# Designing a minibinder for a Streptomyces DUF402 protein

A protein surface that mixes charged and oily side chains poses an awkward chemical problem. Covering the oily parts is usually rewarding, but each charge buried along the way loses its water and needs a new partner. The site on this target, a DUF402 domain-containing protein from Streptomyces, was such a surface, with aspartates, glutamates and arginines lying among aromatic and aliphatic residues.

The target sequence was: MAVAVTVLHRHWPDAPADGVRIGDVLMCDVDYPRHAGIRRYFWLLTYGVQLVYEPFGWAHDWYVDIVSFQRGRIDGIESITVHDRELDVVVEGHGPTYRLIDMDELADALERGKLTPAEAARALRDAQGFLEAFLHRGAPFPPPQLEQWFDAGHDYPALPDVRPRSRPC

The starting binder, a helical protein of 79 residues, was: MSKEQREIFERLIKALKEEAKEIVETDEDKYDAKKNLKRAFYKYLSRFRFEAPGASKLALREFDRTADAYVQDLIRKLD

This is the structural model for those sequences.
């Protein structure tokens, strides 16, 4: 059952976005006119990750942020605040090739007190869990939980050489 | 690198520089600008790999290095 969620993110401090959650998957489409179009954000709430799909910007690689979630309510509607935890994973196409990046920024944030030791440790554990679940063991990428957002008759451009579903199928 | 691959390389580097300059000029939040610069870097690296599928590993590393040097220079200037 789909649940309406108000999404707050430091990148959208004055404009909360309208999201939809089905189980542990949260999705939100955000229009970035200055940056050439719509970005579809996915959050896997159990794994502590944000995956961004740009159907009109670039074809098939995935930018994954390690994030944390603060849950609440605003005017009777579920709210989820997303906090960036500095660590990112860039996945080539359907994987398994990836780069884990910004470990130095995580280290700097910890040293400067921007993140607590518990928050930094959780980011590392969430990154490991994500990598094990979706990249290290031959699982399909993008994560199968996302398929409902691509197979539900959404009118996204079918790029002839690249499709969001080229590997999960 | 073939002439066709060099043309793709130069076109994509030029496009990255134009997008990166716009990001720096329009994003007031330093963290937003940094994230969008990194995202642009990976976008154009992905596009080069896709548009020049016969490019050697050396050509891919050259694109990576050239794009990264430009983007990292801009990130340093934000600080």
């Amino acid at each position: 059952m789909a649940v309406a969620v108000t999404v707050l993110h430091r990148h959208w401090p004055d404009a909360p976005a309208d999201g939809v959650r089905i189980g542990d998957v949260l999705m939100c489409d955000v229009d970035y006119p200055r940056h050439a179009g719509i970005r579809r954000y996915f959050w896997l709430l159990t794994y502590g990750v944000q995956l961004v799909y740009e159907p009109f910007g670039w074809a098939h690689d995935w930018y994954v942020d390690i994030v944390s979630f603060q849950r609440g309510r605003i005017d009777g509607i579920e709210s989820i605040t997303v906090h960036d935890r500095e660590l990112d994973v860039v996945v080539e196409g359907h994987g398994p090739t990836y780069r884990l990046i910004d470990m130095d920024e995580l280290a700097d944030a910890l040293e400067r007190g921007k993140l607590t030791p518990a928050e930094a440790a959780r980011a590392l554990r969430d990154a490991q869990g994500f990598l094990e679940a979706f990249l290290h063991r031959g699982a399909p990428f993008p994560p199968p939980q996302l398929e409902q957002w691509f197979d539900a008759g959404h009118d996204y451009p079918a790029l002839p050489d690249v499709r969001p579903r080229s590997r999960p199928c | 690198m073939s002439k066709e691959q060099r043309e793709i390389f130069e076109r994509l580097i030029k496009a990255l520089k134009e997008e990166a300059k716009e990001i720096v000029e329009t994003d007031e939040d330093k963290y937003d600008a940094k994230k969008n610069l990194k995202r642009a870097f990976y976008k154009y690296l992905s596009r080069f790999r896709f548009e020049a599928p016969g490019a050697s590993k050396l050509a891919l590393r050259e694109f990576d290095r050239t794009a990264d040097a430009y983007v990292q220079d801009l990130i340093r200037k934000l600080d």

All structures and changes in binding described here were predicted by computation, and none was measured. The starting binder laid its second helix across the site, with further contacts from the first helix, the loop after it and the third helix. Each variant was made from the best design so far and compared with it.

1. The first variant combined p.Ala15Glu, p.Arg39Tyr and p.Leu58Ala. The binder's Ala15 and Leu58, in the first and third helices, had no lasting target contact. Its Arg39, in the second helix, paired with target Glu54 and rested on Tyr63, but also sat near the target's own Arg39. The predicted effect was positive, and all three substitutions were kept. The new Tyr39 lay against target Arg39, Val52, Glu54 and Tyr63 and hydrogen-bonded to Glu54. Trading charge repulsion for aromatic packing probably helped, though that substitution was not tested alone.

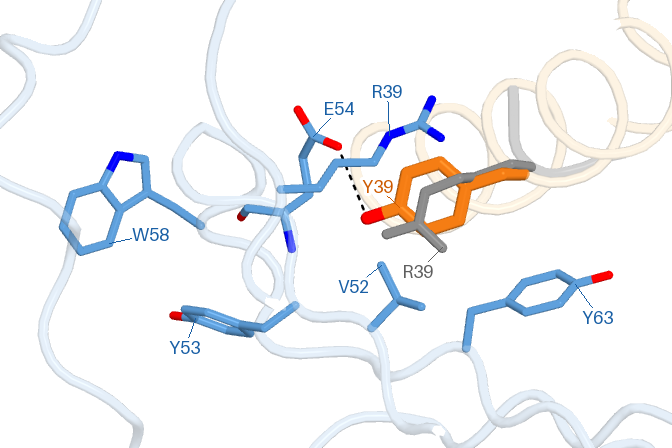
The p.Arg39Tyr substitution is shown with the old side chain gray, the new one orange and target residues, including Arg39, Val52, Glu54 and Tyr63, blue. Only one of the repeated predictions is pictured each time, with dashes for its possible hydrogen bonds; some don't hold up in repeat predictions, and the text doesn't count them.

2. Next came p.Asp32Glu, p.Tyr42Trp and p.Ser46Ile, all in the second helix. Asp32 had touched target His11, Tyr42 had covered target Tyr63, Val90, Arg99 and Ile101, and Ser46 had hydrogen-bonded to target Asp61. The combination was computed to be unfavorable. Glu32 left His11, Trp42 lost Tyr63, and Ile46 met target Phe56 and Ala59 instead of Asp61. The binder shifted, giving up first-helix contacts with target Arg34 and His35, perhaps because the larger side chains did not fit the old arrangement.

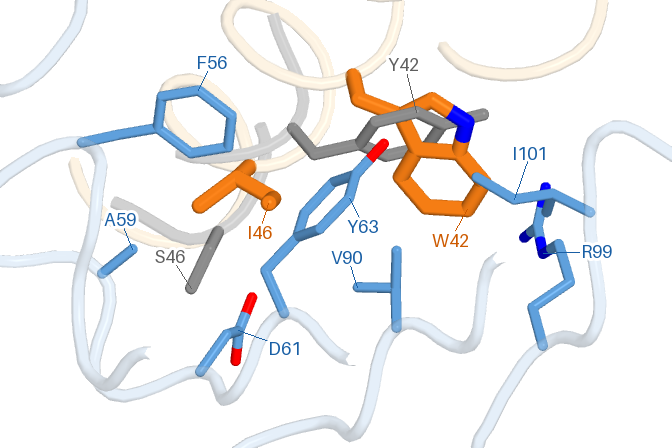
The p.Tyr42Trp and p.Ser46Ile substitutions appear with target Phe56, Ala59, Asp61, Tyr63, Val90, Arg99 and Ile101.

3. This variant carried p.Asn36Asp, p.Tyr39Trp and p.Phe50His in the second helix. Asn36 had hydrogen-bonded to target Arg39, Tyr39 to target Glu54, and Phe50 had leaned on target Ala59. By the model, it was less likely to bind. Asp36 paired with target Arg34, His50 touched target Trp58, and Trp39 lay on target Phe56 and Tyr63. The new contacts may not have repaid the lost hydrogen bonds.

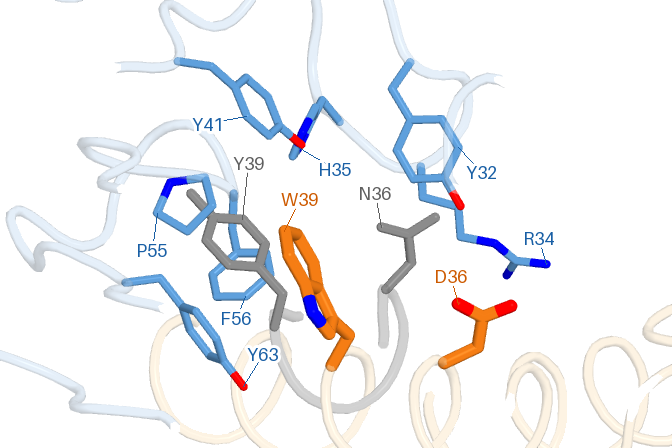
Target residues including Arg34, His35, Phe56 and Tyr63 are drawn with p.Tyr39Trp and p.Asn36Asp.

4. The substitutions p.Thr26Arg and p.Lys38Gly replaced a first-helix threonine that touched target Arg34 and a second-helix lysine that formed salt bridges with target Asp102 and Glu105. They were predicted to impair binding severely, and the binder could not be placed with confidence. Either could have been responsible: glycine removed a charge and tends to loosen helices, while the new arginine may have repelled Arg34.

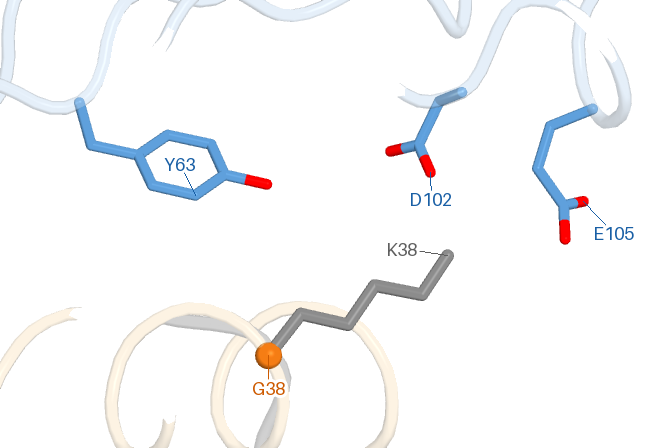
The p.Lys38Gly substitution is overlaid on the earlier pose beside target Tyr63, Asp102 and Glu105.

5. On its own, p.Tyr39Phe removed the hydroxyl through which the binder's Tyr39 had hydrogen-bonded to target Glu54. The predicted effect was negative. Phe39 contacted target Phe56 and Tyr63, losing target Arg39, Val52 and Glu54. Tryptophan had done much the same, which suggested that the hydroxyl helped hold the ring in this partly polar spot.

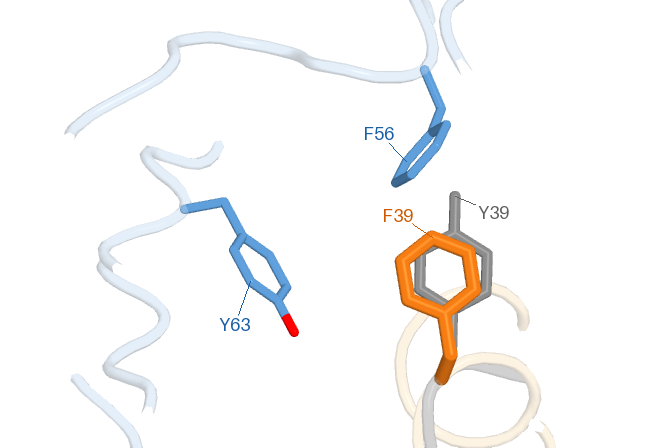
Target Phe56 and Tyr63 are shown with p.Tyr39Phe, the old binder overlaid on the new pose.

6. In the loop between the first two helices, p.Asp27Asn changed a residue that only grazed target His35. This was computed to be strongly unfavorable, and no reliable binding position emerged. So faint a contact did not explain the result, although the aspartate's charge may have supported the loop's shape.

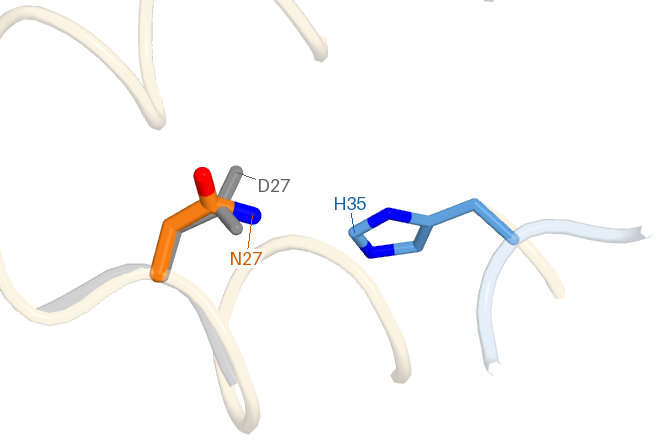
The p.Asp27Asn substitution is overlaid on the earlier pose near target His35.

7. With p.Phe50Tyr, a hydroxyl was added to a ring late in the second helix that had rested on target Ala59. The substitution was predicted to improve binding and was carried forward. Tyr50 lay against target His60 instead. A more polar ring may have suited that loop histidine, though no hydrogen bond appeared.

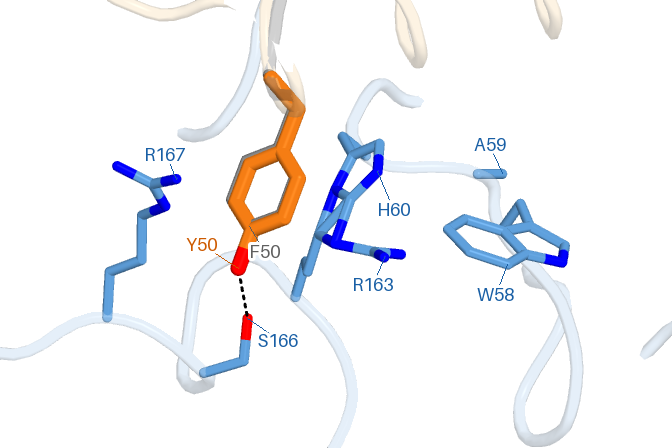
The view of p.Phe50Tyr includes target Trp58, Ala59, His60 and Arg163.

8. Another variant joined p.Glu22Tyr, p.Lys38Arg and p.Tyr42Leu. Glu22, in the first helix, had brushed target Arg34, Lys38 had paired with target Asp102 and Glu105, and Tyr42 had covered the patch around target Val90. By the model, binding became much less likely, with no dependable placement. Keeping a positive charge at position 38 was thus not enough in this combination. Arginine's shape or leucine's smaller surface might have been at fault.

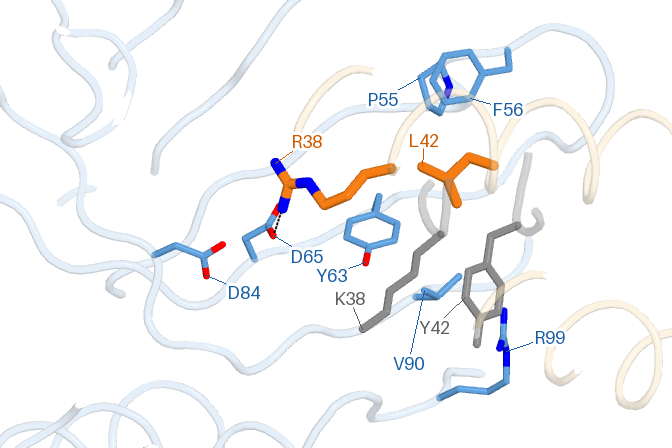
The p.Tyr42Leu and p.Lys38Arg substitutions appear with target residues including Tyr63, Asp65, Val90 and Arg99.

9. The pair p.Lys38Ile and p.Glu51Trp altered the lysine that bridged target Asp102 and Glu105 and a second-helix glutamate with no persistent target contact. The predicted effect was strongly negative, and the binder's position was uncertain. Isoleucine could offer those carboxylates no partner, a plausible cause, although the tryptophan could not be ruled out.

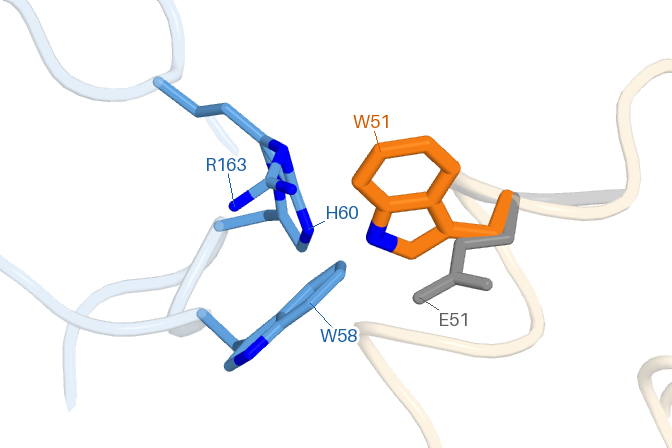
The p.Glu51Trp substitution is overlaid on the earlier pose with target Trp58, His60 and Arg163.

10. Here p.Glu19Asp, p.Asp32Glu and p.Lys38Glu came together. Glu19, in the first helix, had lightly touched target His35, Asp32 had hydrogen-bonded to target His11, and Lys38 had held target Asp102 and Glu105. The set was computed to be highly unfavorable and gave no trustworthy complex. Placing a negative charge beside those acidic residues seemed the likeliest problem.

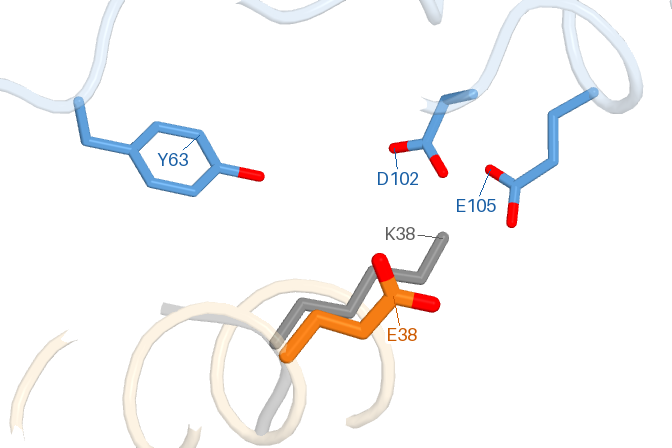
Target Tyr63, Asp102 and Glu105 are drawn with p.Lys38Glu, overlaid on the earlier pose.

11. The next variant carried p.Ile23Val, p.Tyr31His and p.Lys38Ile. Ile23, in the first helix, had rested on target His35. Tyr31, in the second, had touched target His11 and hydrogen-bonded to Asp84 and Glu86, while Lys38 had made its usual salt bridges. Binding was predicted to be greatly impaired, and the model found no convincing arrangement. Shorter side chains and the lost charge could all have contributed.

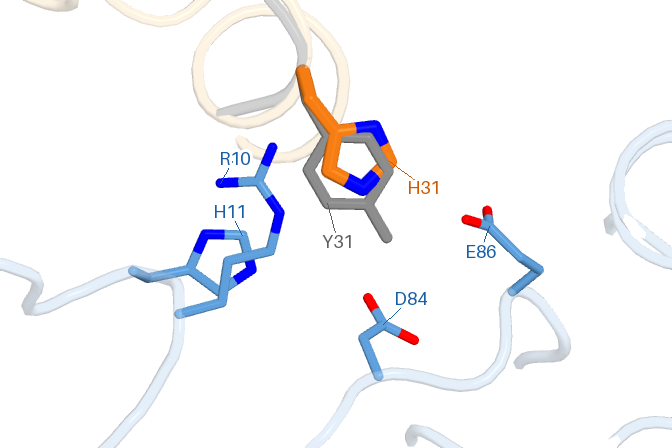
The p.Tyr31His substitution is overlaid on the earlier pose with target Arg10, His11, Asp84 and Glu86.

12. Two binder aspartates changed in p.Asp32Thr and p.Asp64Glu. Asp32 had touched and hydrogen-bonded to target His11, and Asp64, in the third helix, had formed a salt bridge with target Arg99. The pair was computed to be strongly favorable, and both were kept. Thr32 hydrogen-bonded to the backbone of His11, Glu64 retained the salt bridge, and the binder's Tyr39 switched its hydrogen bonding from target Glu54 to Gln50 and Asp65. Removing a negative charge near an acidic surface may have helped, as may glutamate's longer reach, but their effects were not separated.

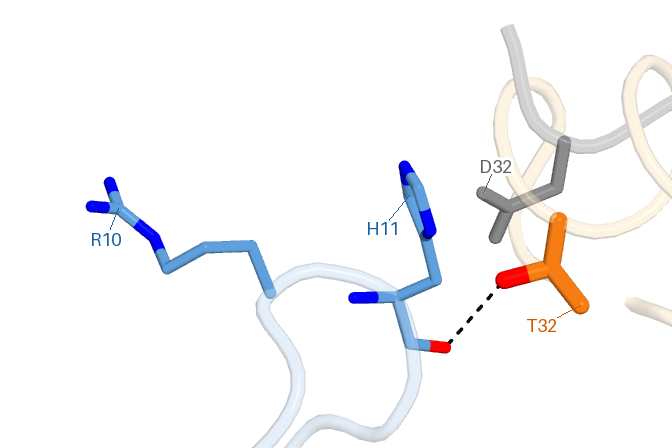
The p.Asp32Thr substitution is shown beside target Arg10 and His11.

13. In the second helix, p.Lys35Asn replaced a lysine that lay along target His11 and formed salt bridges with Asp65, Asp84 and Asp88. This variant was far less likely to bind, by the model. Asn35 made no stable contact, and contacts with target Arg34 and His35 were lost elsewhere. A short, neutral amide apparently could neither reach nor balance the aspartate cluster.

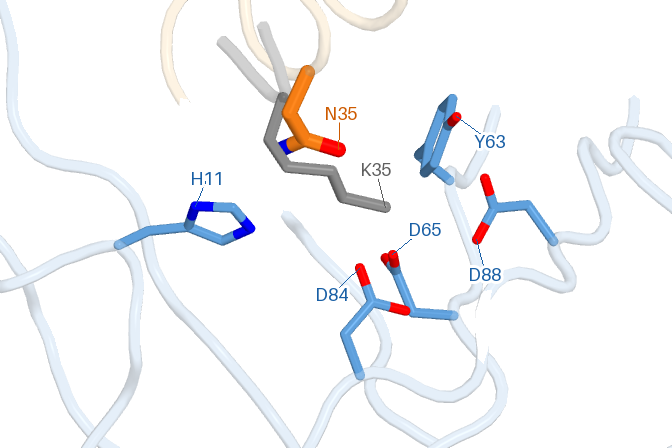
Target His11, Tyr63, Asp65, Asp84 and Asp88 are drawn around p.Lys35Asn.

14. The substitution p.Glu64Gln put an amide in place of the carboxylate that paired with target Arg99. Its predicted effect was sharply negative. Gln64 made only glancing contact with Arg99. Because glutamine is about the size of glutamate, and aspartate had also formed the salt bridge, charge appeared to be what held this contact.

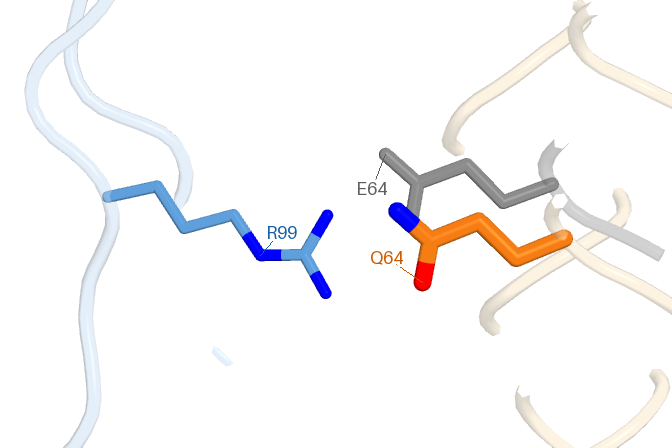
The p.Glu64Gln substitution is shown with target Arg99.

15. With p.Tyr42Gly, the second helix gave up the ring that covered target Tyr63, Val90 and Ile101. The change was predicted to impair binding greatly, and the complex could not be modelled reliably. Glycine presumably left that hydrophobic patch bare and may also have weakened the helix.

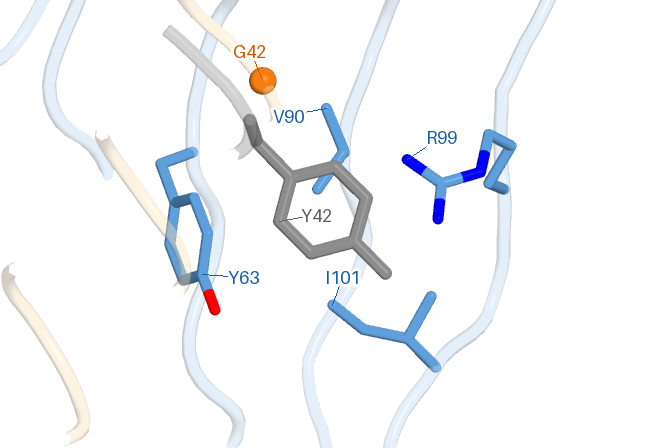
The view of p.Tyr42Gly includes target Tyr63, Val90, Arg99 and Ile101.

16. A further variant combined p.Lys38Glu, p.Arg47Asn and p.Tyr50Lys along the second helix. Lys38 had paired with target Asp102 and Glu105, Arg47 had lain against target Trp58, and Tyr50 against target His60. It was computed to be very unfavorable, leaving the binding position unresolved. Charge reversal at position 38 was again a suspect, along with lost packing on the target's loop.

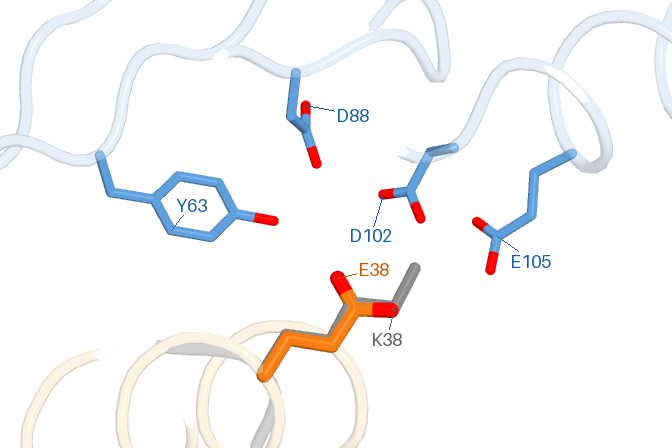
The p.Lys38Glu substitution is overlaid on the earlier pose with target Tyr63, Asp88, Asp102 and Glu105.

17. In the first helix, p.Ile23Leu moved the branch point of a side chain that rested on target His35. By the model, binding became much less likely. Leu23 only skimmed target Arg34, and the binder's Glu19, Glu22 and Thr32 lost their respective contacts with target His35, Arg34 and His11. Its Tyr39 picked up target Glu54 and Trp58. Isoleucine's particular shape probably helped seat this edge of the interface.

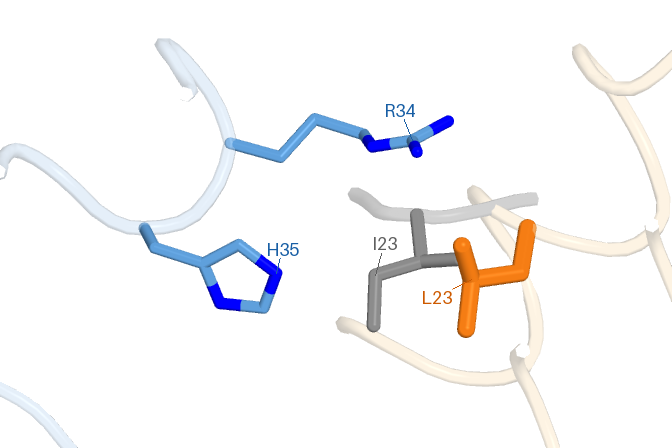
Target Arg34 and His35 are shown with p.Ile23Leu.

The best design overall was variant 12, which was predicted to be far more likely to bind than the start and had a confidently modelled interface. It carried p.Ala15Glu, p.Asp32Thr, p.Arg39Tyr, p.Phe50Tyr, p.Leu58Ala and p.Asp64Glu.

Its sequence was: MSKEQREIFERLIKELKEEAKEIVETDEDKYTAKKNLKYAFYKYLSRFRYEAPGASKAALREFERTADAYVQDLIRKLD

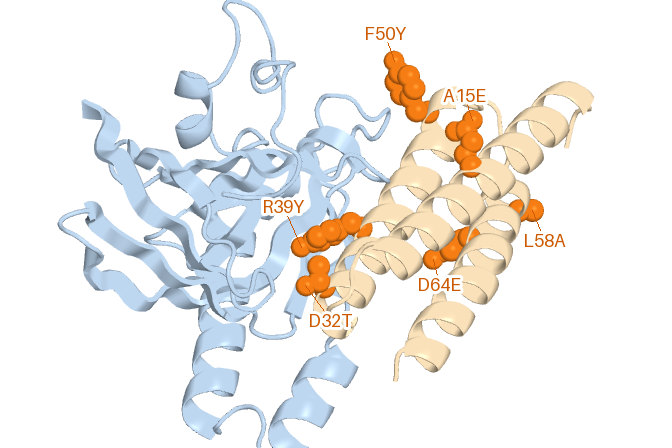
The whole final complex is shown with the target pale blue, the binder pale orange and the side chains that differ from the start as orange spheres.

For this target, the predictions favored a second helix that brought lysines to the acidic groups and tyrosines to the surface beside them. The binder's Lys35 met target Asp65, Asp84 and Asp88, and its Lys38 met target Asp102 and Glu105. Every variant lacking Lys38 fared far worse, though each also carried other substitutions. Tyr42 covered target Tyr63, Val90 and Ile101, and tyrosine was preferred to phenylalanine at binder positions 39 and 50.

Around that core, the model favored a negative charge at binder position 64 facing target Arg99, and Ile23 and Asp27 beside target His35. Threonine at position 32 was favored in combination with Glu64. The predictions argued against neutralizing or reversing the paired charges, removing the ring at position 42, or enlarging several interface side chains at once. Even swaps that looked conservative, such as leucine for Ile23 or asparagine for Asp27, carried a large predicted cost.